Antibody recognition of a Helicobacter Spx/MgsR family regulator

The target was an Spx/MgsR family transcriptional regulator from Helicobacter, possibly a single domain of it. Its site spanned three neighbouring patches: I10 to Q17 with nearby F35 and K36, a lysine-rich stretch from S60 to K72, and Q86 to T89 with nearby R93. The binder was an antibody Fv. All structures and binding effects described here were predicted by computer, and none was measured in a laboratory.

Target sequence: MKKCAKIYGIRNCGSVQKALKFLELANVRYDFIDFKLNPPSQADITRWCEIFGIESLLNSKGMTYKKLGLGKQNLNLEDKLKQIEQHPTLIKRPIIEIYETLDTKQPKEFLIGFDETKYKATFSDS

Starting antibody: VH: QVQLQQSGAELVRPGTSVKMSCKAAGYSFDDYWLGWIKQRPGHGLEWIGDIEPFDGITNYNEKFKVKATLTADTSSVTAYMQLSSLTSEDSAIYYCTRYEQSGLQYWGQGTLVTVSA VL: DIVMTQSPSSLAMSVGQKVTLSCKSSQSLFDENDGEDLLAWYQQKPGQSPKMLVYFASTRASGVPDRFIGSGSGTDFTLTISSVQAEDLADYFCQQDAGTSTTFGAGTKLELK

The predicted pose of the binder on its target:
């Protein structure tokens, strides 16, 4: 059975487009979850923070982080998570949840950002 | 390649409004903030504000908060600025720019607004 | 708001001379996230849009000649043109982008004799 995926992000984002192109060429079945149409819930954000850590999840090098002045506010973890819920562009993109089969209810593997080497390693044994 | 194509020059009367456009090409429009810069002869460059096209979040210079309204339309890949209650002090060239972490690498060609009675 | 003070306001030079332009900010421009001073220099020739010459205080933008040298840190910054060329006739602006707002210096007009 081939792995399948949920990929979260913003469709016009360059790293998301690279990830989608990779999944298409690798014949990976996926559902794309657009943050604009389906903003992540606080539960989603908390789950991803537990998986990736806040420093990996938060796009602190991005323009939204800079323009909102978040680096100057001495935010604790709870405040950072609230900011991410209010401003999904703070999330490092894409986030990929990987399922062993179409019938699997819980993801087994997780990716954040586009990294072709990691993608090849993750999807090559399907 | 990144391109910002601005709408043409405007000759307008005092007390009216004007809306200008900045059409983007060659990059992921939703990923970058777009800024607007005013330039009058002898007054240098003034930042008006910027917009994040994904959410429509805006960040205004307080001086321009009542004067300018920034919007973005992701379906047409175009940002807009409306200037209200025009006076002769609004006669200027207005640039759109794309924000980079490094600075303002990409600029539109400018829109000349002339406010004349 | 961070106030940007440029000097001199204008300068007349001969081809081949060294030019030094000063830009001072009312606050430090150092950004902890980038590890850089968020200061850029722009050149604007008559009838044209501004062109970025230097970013992060000292990093030359792509395609910019080696004679344009940015230096400084914190609150004191310099743009040096090591050997002025005829095509360098322009206005020069510094810009801070260290806060939620951005501001420009008043500019330096470079004229050639």
């Amino acid at each position: 059975m081939k792995k399948c995926a949920k990929i979260y992000g913003i469709r016009n984002c360059g790293s998301v487009q690279k990830a989608l192109k990779f999944l298409e060429l690798a014949n990976v079945r996926y559902d794309f979850i657009d943050f604009k149409l389906n903003p992540p819930s606080q539960a989603d954000i908390t789950r991803w923070c537990e998986i990736f850590g806040i420093e990996s999840l938060l796009n602190s090098k991005g323009m939204t982080y800079k323009k909102l002045g978040l680096g100057k506010q001495n935010l604790n973890l709870e405040d950072k998570l609230k900011q991410i819920e209010q401003h999904p562009t703070l999330i490092k993109r894409p986030i990929i949840e990987i399922y062993e089969t179409l019938d699997t209810k819980q993801p087994k593997e997780f990716l954040i950002g586009f990294d072709e080497t990691k993608y090849k390693a993750t999807f090559s044994d399907s | 390649q990144v391109q910002l194509q601005q709408s043409g020059a405007e000759l307008v009367r005092p007390g009216t409004s004007v809306k200008m456009s900045c059409k983007a090409a060659g990059y992921s429009f939703d990923d970058y903030w777009l800024g607007w810069i005013k330039q009058r002869p002898g007054h240098g460059l003034e930042w008006i504000g910027d917009i994040e096209p994904f959410d429509g979040i805006t960040n205004y210079n307080e001086k321009f908060k009542v004067k300018a309204t920034l919007t973005a339309d992701t379906s047409s890949v175009t940002a807009y600025m409306q200037l209200s209650s025009l006076t002769s002090e609004d006669s200027a060239i207005y640039y759109c720019t794309r924000y980079e972490q490094s600075g303002l690498q990409y600029w539109g060609q400018g829109t000349l607004v002339t406010v004349s009675a | 708001d961070i106030v940007m003070t440029q000097s001199p306001s204008s300068l007349a030079m001969s081809v081949g001379q060294k030019v030094t332009l000063s830009c001072k900010s009312s606050q430090s421009l150092f950004d902890e996230n980038d590890g850089e001073d968020l200061l850029a220099w722009y050149q604007q020739k008559p009838g044209q849009s501004p062109k970025m010459l230097v970013y992060f205080a000292s990093t030359r933008a792509s395609g910019v000649p080696d004679r344009f040298i940015g230096s400084g840190s914190g609150t004191d910054f310099t743009l040096t043109i090591s050997s002025v060329q005829a095509e360098d006739l322009a206005d020069y602006f510094c810009q801070q982008d260290a806060g939620t707002s951005t501001t420009f210096g008043a500019g330096t007009k470079l004229e050639l004799k």

Numbering runs sequentially along each chain. Antibody residues are marked heavy-chain or light-chain, and unmarked residues belong to the target. Each design was made from the running best, initially the starting antibody, and compared with it.

Design 1. Heavy-chain S28F replaced a CDR-H1 serine that lay against N12 and C13 and hydrogen-bonded to the N12 backbone. Predicted affinity was much higher, and this became the running best. The phenylalanine gave up the hydrogen bond but extended the contact to G14 and Q17, so broader surface coverage probably outweighed the polar loss. Elsewhere, the heavy-chain F54 backbone replaced heavy-chain T74 as a hydrogen-bond partner of K36, while heavy-chain N59 and light-chain N33 bonded to the backbones of K67 and S60, respectively.

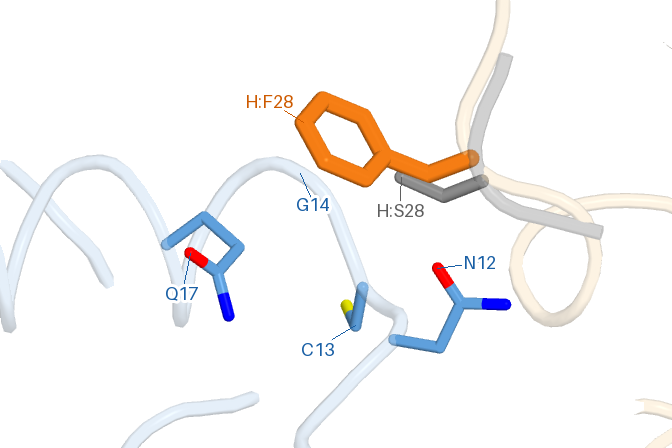
Heavy-chain S28F beside N12, C13, G14 and Q17, with the old side chain gray, the new one orange and target residues blue. Throughout, dashed lines are the polar contacts of just the one model drawn; some don't hold up in repeat predictions, and the text doesn't count them.

Design 2. Heavy-chain L34M altered a CDR-H1 leucine that had no lasting contact with the target. Predicted affinity was essentially unchanged, and the swap was dropped. Methionine did not engage the target either, and apparently served as an equivalent hydrophobic side chain.

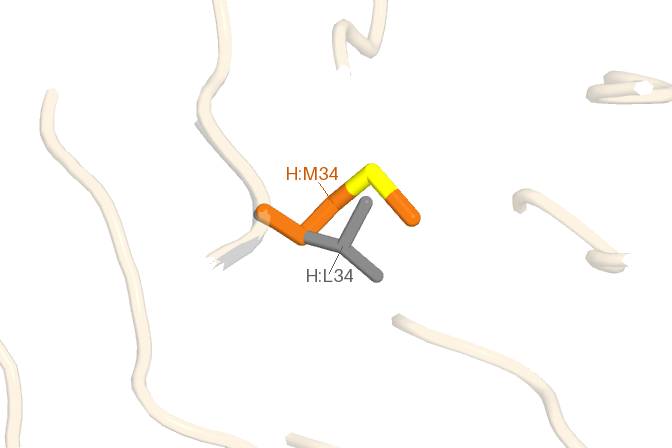
Heavy-chain L34M, with no target residue near enough to draw.

Design 3. Heavy-chain F28V + heavy-chain N59G + light-chain T100L changed the ring covering N12 to Q17, the CDR-H2 asparagine bonded to the K67 backbone, and a CDR-L3 threonine that grazed K67, L68 and G69. The result was a much lower predicted affinity, and the swaps were discarded. No reliable binding arrangement emerged. Valine has less reach than phenylalanine and glycine has no side chain to bond with, but the loss could not be assigned to any one swap.

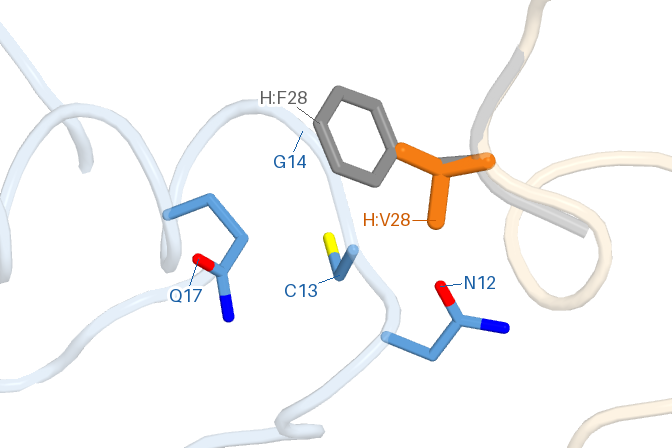
Heavy-chain F28V laid onto the earlier design's pose, beside N12, C13, G14 and Q17.

Design 4. In heavy-chain F29L + light-chain N33W + light-chain T100P, the CDR-H1 phenylalanine had only brushed N12, the CDR-L1 asparagine had hydrogen-bonded to S60 and K61, and the threonine had grazed K67 to G69. Predicted affinity was lower, so the running best stood. Tryptophan kept the S60 bond and leaned on Y65 but lost the K61 bond. Leucine skimmed G14, and proline made no stable contact. Heavy-chain F28 also slipped off C13 and G14, suggesting that a shift in CDR-H1 contributed.

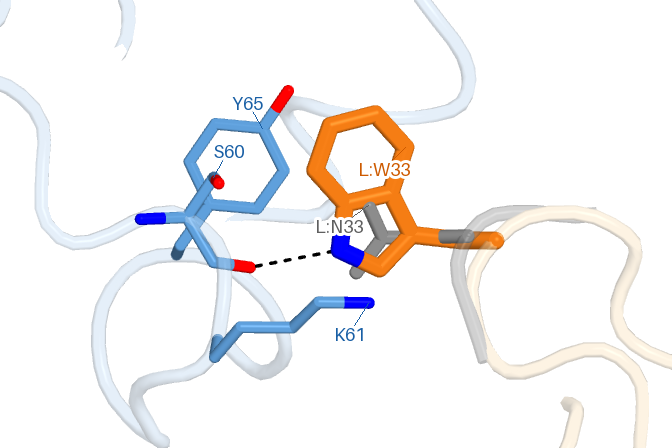
Light-chain N33W beside S60, K61 and Y65.

Design 5. Heavy-chain W33T + heavy-chain D50E involved two residues that met K67. The CDR-H1 tryptophan rested against M63, T64 and K67 and hydrogen-bonded to T64, while the CDR-H2 aspartate formed a salt bridge with K67. Predicted affinity fell far lower, and neither swap was kept. The complex could not be modelled with confidence. Threonine probably could not replace the broad indole surface, and the longer glutamate may have misplaced the charge, though the effects were not separated.

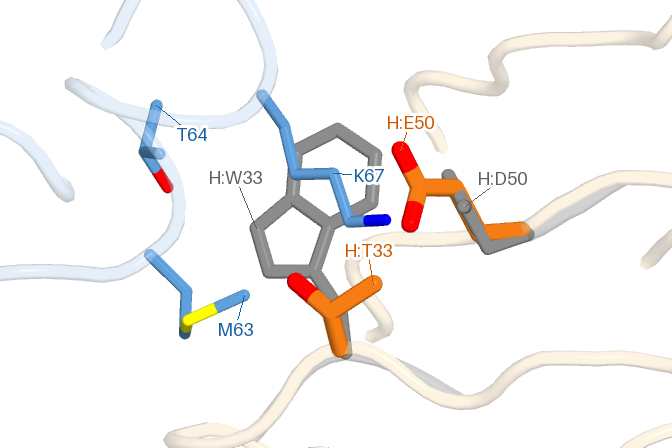
Heavy-chain W33T + heavy-chain D50E laid onto the earlier design's pose, beside M63, T64 and K67.

Design 6. Heavy-chain D55E + light-chain A98L replaced a CDR-H2 aspartate at the fringe of Q86, H87 and P88, and a CDR-L3 alanine whose backbone bonded to K72. With a higher predicted affinity, the pair entered the running best. Glutamate settled against H87, P88 and T89, hydrogen-bonding to H87 and to both the side chain and backbone of T89. Leucine lost the K72 bond and had no persistent contact. The extra methylene that brought the carboxylate within reach was the likelier explanation, although neither swap was tested alone.

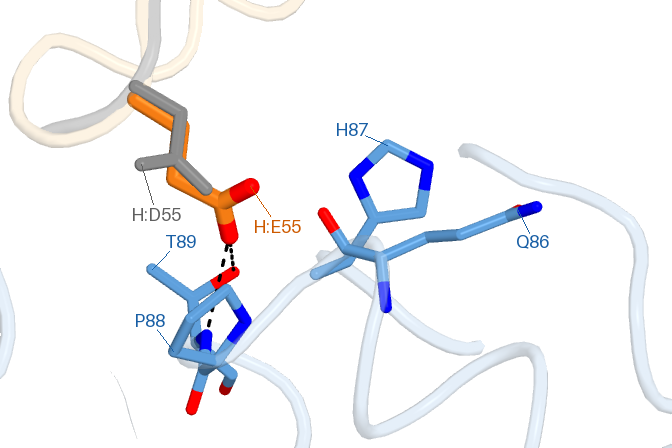
Heavy-chain D55E beside Q86, H87, P88 and T89.

Design 7. Light-chain S101T added a methyl group to a CDR-L3 serine that did not engage the target. This left predicted affinity about level, and the serine stayed. Threonine likewise found no partner.

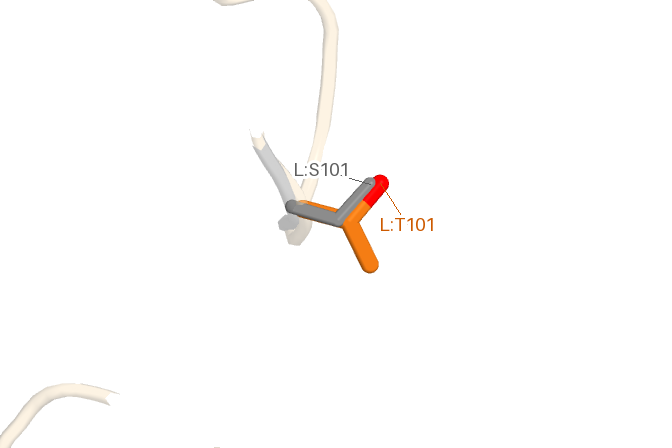
Light-chain S101T, with no target residue within drawing range.

Design 8. Light-chain T100P + light-chain T102S changed two CDR-L3 threonines, the first now resting on K67 and the second without regular target contact. Predicted affinity hardly moved, and the pair was set aside. Proline touched K67 and G69, serine remained unengaged, and light-chain D97 gained a salt bridge with K67. These added contacts brought no evident net benefit.

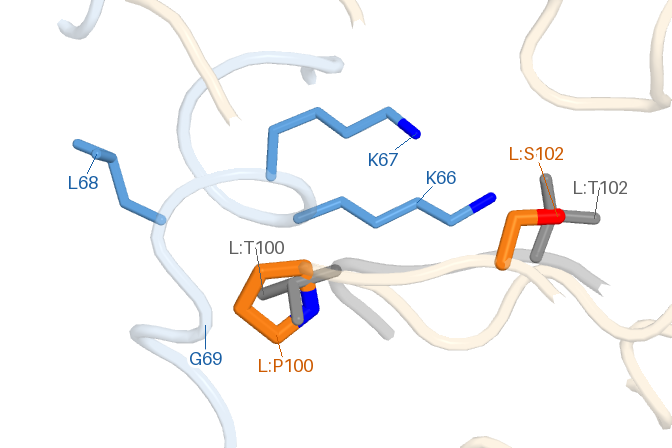
Light-chain T100P + light-chain T102S, shown with K66, K67, L68 and G69.

Design 9. Heavy-chain T58L + light-chain F30Y + light-chain D34W altered one CDR-H2 and two CDR-L1 residues, none in sustained contact with the target. The design matched the running best in predicted affinity and was not adopted. Only the tryptophan reached the target, at K61, and this limited contact was perhaps too small to matter.

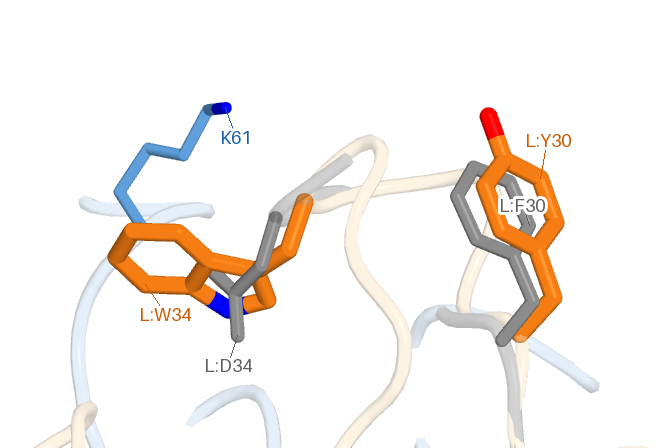
Light-chain D34W + light-chain F30Y, shown with K61.

Design 10. Heavy-chain D31N + heavy-chain E100Y removed two negative charges. The CDR-H1 aspartate had lain against C13 and bonded to the G14 backbone, while the CDR-H3 glutamate had just reached M63. Predicted affinity was sharply lower, and both acids were retained. Asparagine kept the C13 contact without the hydrogen bond, and tyrosine found no stable partner. Losing that bond, along with attraction to a basic site, plausibly hurt, but each swap's share was unknown.

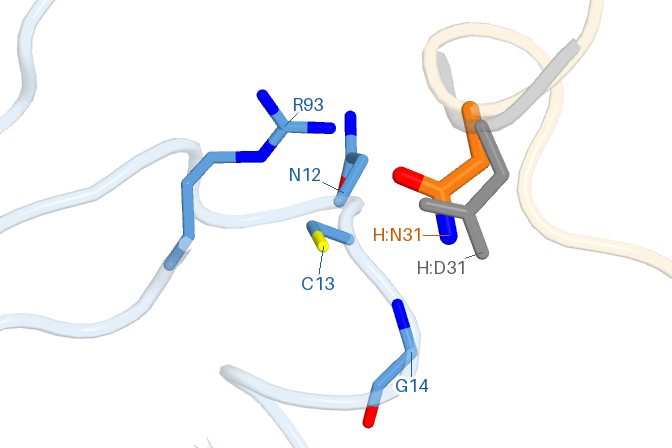
Heavy-chain D31N beside N12, C13, G14 and R93.

Design 11. Heavy-chain E52K reversed the charge of a CDR-H2 residue lying against T89. This single swap gave a much lower predicted affinity and was rejected. Lysine kept the contact and even hydrogen-bonded to T64 and T89, but heavy-chain E55 lost H87 and heavy-chain F54 lost its bond to K36. A positive charge probably suited this basic surface poorly and unsettled the loop, outweighing the new bonds.

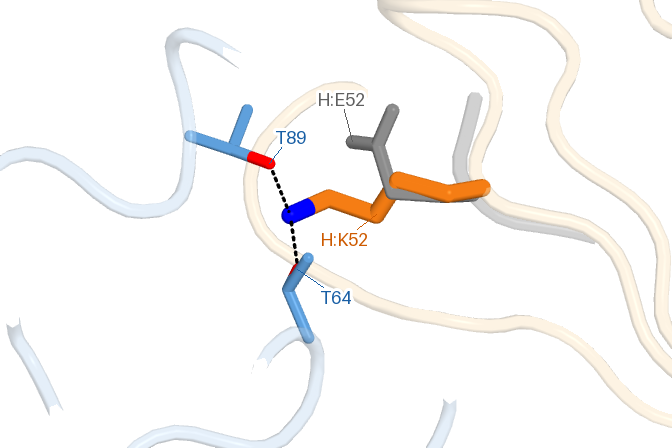
Heavy-chain E52K beside T64 and T89.

Design 12. Heavy-chain Q101N + light-chain D34W + light-chain T102S shortened a CDR-H3 glutamine bonded to the K61 backbone and changed two residues that made no regular contact. Predicted affinity came out higher, and all three swaps joined the running best. Asparagine lost the bond and the new serine remained unengaged, but tryptophan now spread across K61, G62, M63 and K66. Heavy-chain S102 also gained a hydrogen bond to K66. Both light-chain swaps had appeared in neutral combinations in designs 8 and 9, so context seemed to matter. The shorter asparagine may have made room for the indole.

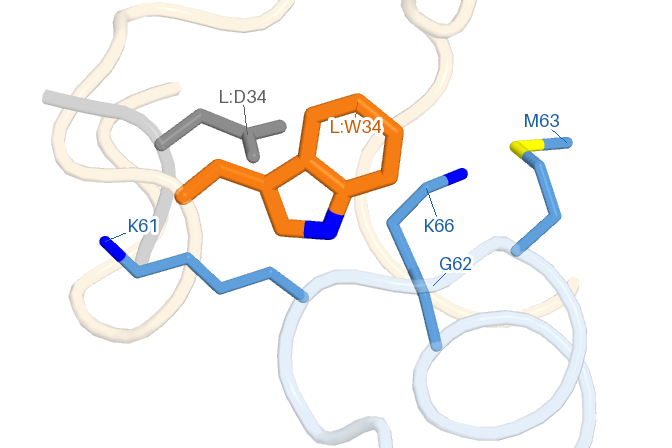
Light-chain D34W beside K61, G62, M63 and K66.

Design 13. Heavy-chain F28S + heavy-chain E55D restored two starting residues in place of the ring covering N12 to Q17 and the glutamate bonded to H87 and T89. Much lower predicted affinity followed, and the running best was unchanged. Serine regained its N12 bond but left G14 and Q17 uncovered, while aspartate only skirted Q86 to T89. Together with designs 1 and 6, this suggested that reach mattered at these positions.

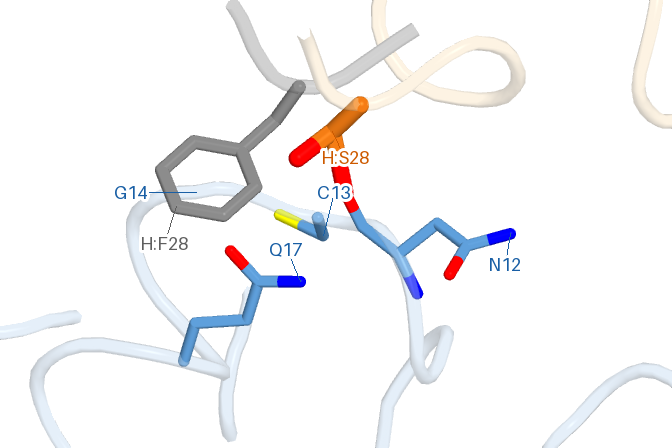
Heavy-chain F28S beside N12, C13, G14 and Q17.

Design 14. Heavy-chain D30Q + heavy-chain S102G replaced a CDR-H1 aspartate that touched I10 and N12, with a backbone-to-backbone bond to N12, and the CDR-H3 serine bonded to K66. Predicted affinity was far lower, and the pair was abandoned. Glutamine still touched I10 and N12, but both hydrogen bonds disappeared, as did that between heavy-chain F54 and K36. Either swap could have contributed.

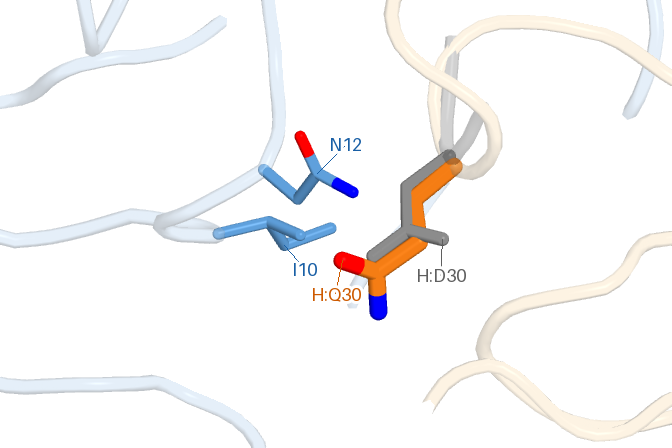
Heavy-chain D30Q beside I10 and N12.

Design 15. Heavy-chain D30R put a long, positive side chain in place of the same aspartate beside I10 and N12. The swap lowered predicted affinity and was not kept. Arginine bonded to the R11 backbone but gave up the aspartate's contacts. Heavy-chain F28 lost N12, and heavy-chain F54 lost F35 and its K36 bond. Since glutamine had also been accompanied by lost backbone bonds, a short acid seemed to seat this loop best.

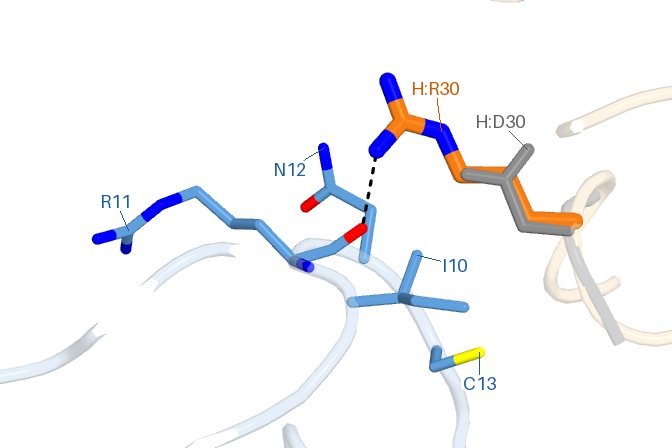
Heavy-chain D30R beside I10, R11, N12 and C13.

The best antibody overall was design 12, with a confidently modelled interface and much higher predicted affinity than the start. It carried heavy-chain S28F + D55E + Q101N and light-chain D34W + A98L + T102S.

Final antibody: VH: QVQLQQSGAELVRPGTSVKMSCKAAGYFFDDYWLGWIKQRPGHGLEWIGDIEPFEGITNYNEKFKVKATLTADTSSVTAYMQLSSLTSEDSAIYYCTRYENSGLQYWGQGTLVTVSA VL: DIVMTQSPSSLAMSVGQKVTLSCKSSQSLFDENWGEDLLAWYQQKPGQSPKMLVYFASTRASGVPDRFIGSGSGTDFTLTISSVQAEDLADYFCQQDLGTSSTFGAGTKLELK

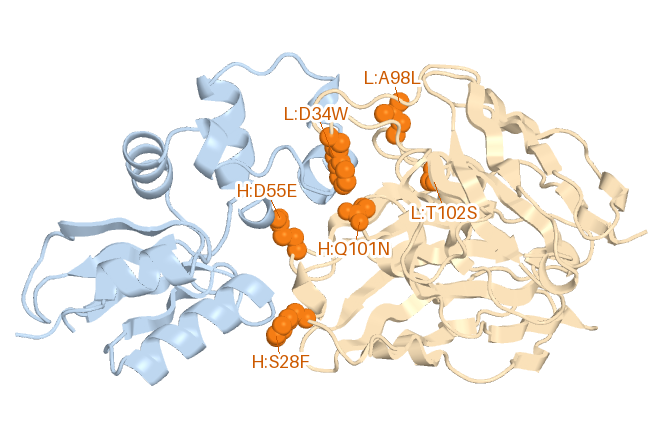
The whole final complex, with the target pale blue, the antibody pale orange and side chains that differ from the start as orange spheres.

For this target, the predictions favored broad aromatic side chains surrounded by well-placed acids. The clearest gain came from heavy-chain F28 over N12 to Q17. Heavy-chain W33 and Y99 met M63 and K67, heavy-chain F54 covered I10, F35 and K36, and light-chain W34 spanned K61 to K66, although its benefit appeared only in one combination and heavy-chain F54 and Y99 were never varied. Among the acids, the models favored short ones at heavy-chain D30 and D31, and glutamates at heavy-chain E52 and E55 beside T89. Heavy-chain D50 and light-chain D97 supplied salt bridges to the lysine-rich stretch. The predictions argued against positive charge at heavy-chain positions 30 and 52, and against combinations that shrank the contacting rings, neutralized the CDR-H1 acids or removed the hydrogen-bonding side chains of heavy-chain N59 and S102. Conservative swaps away from the interface made little predicted difference.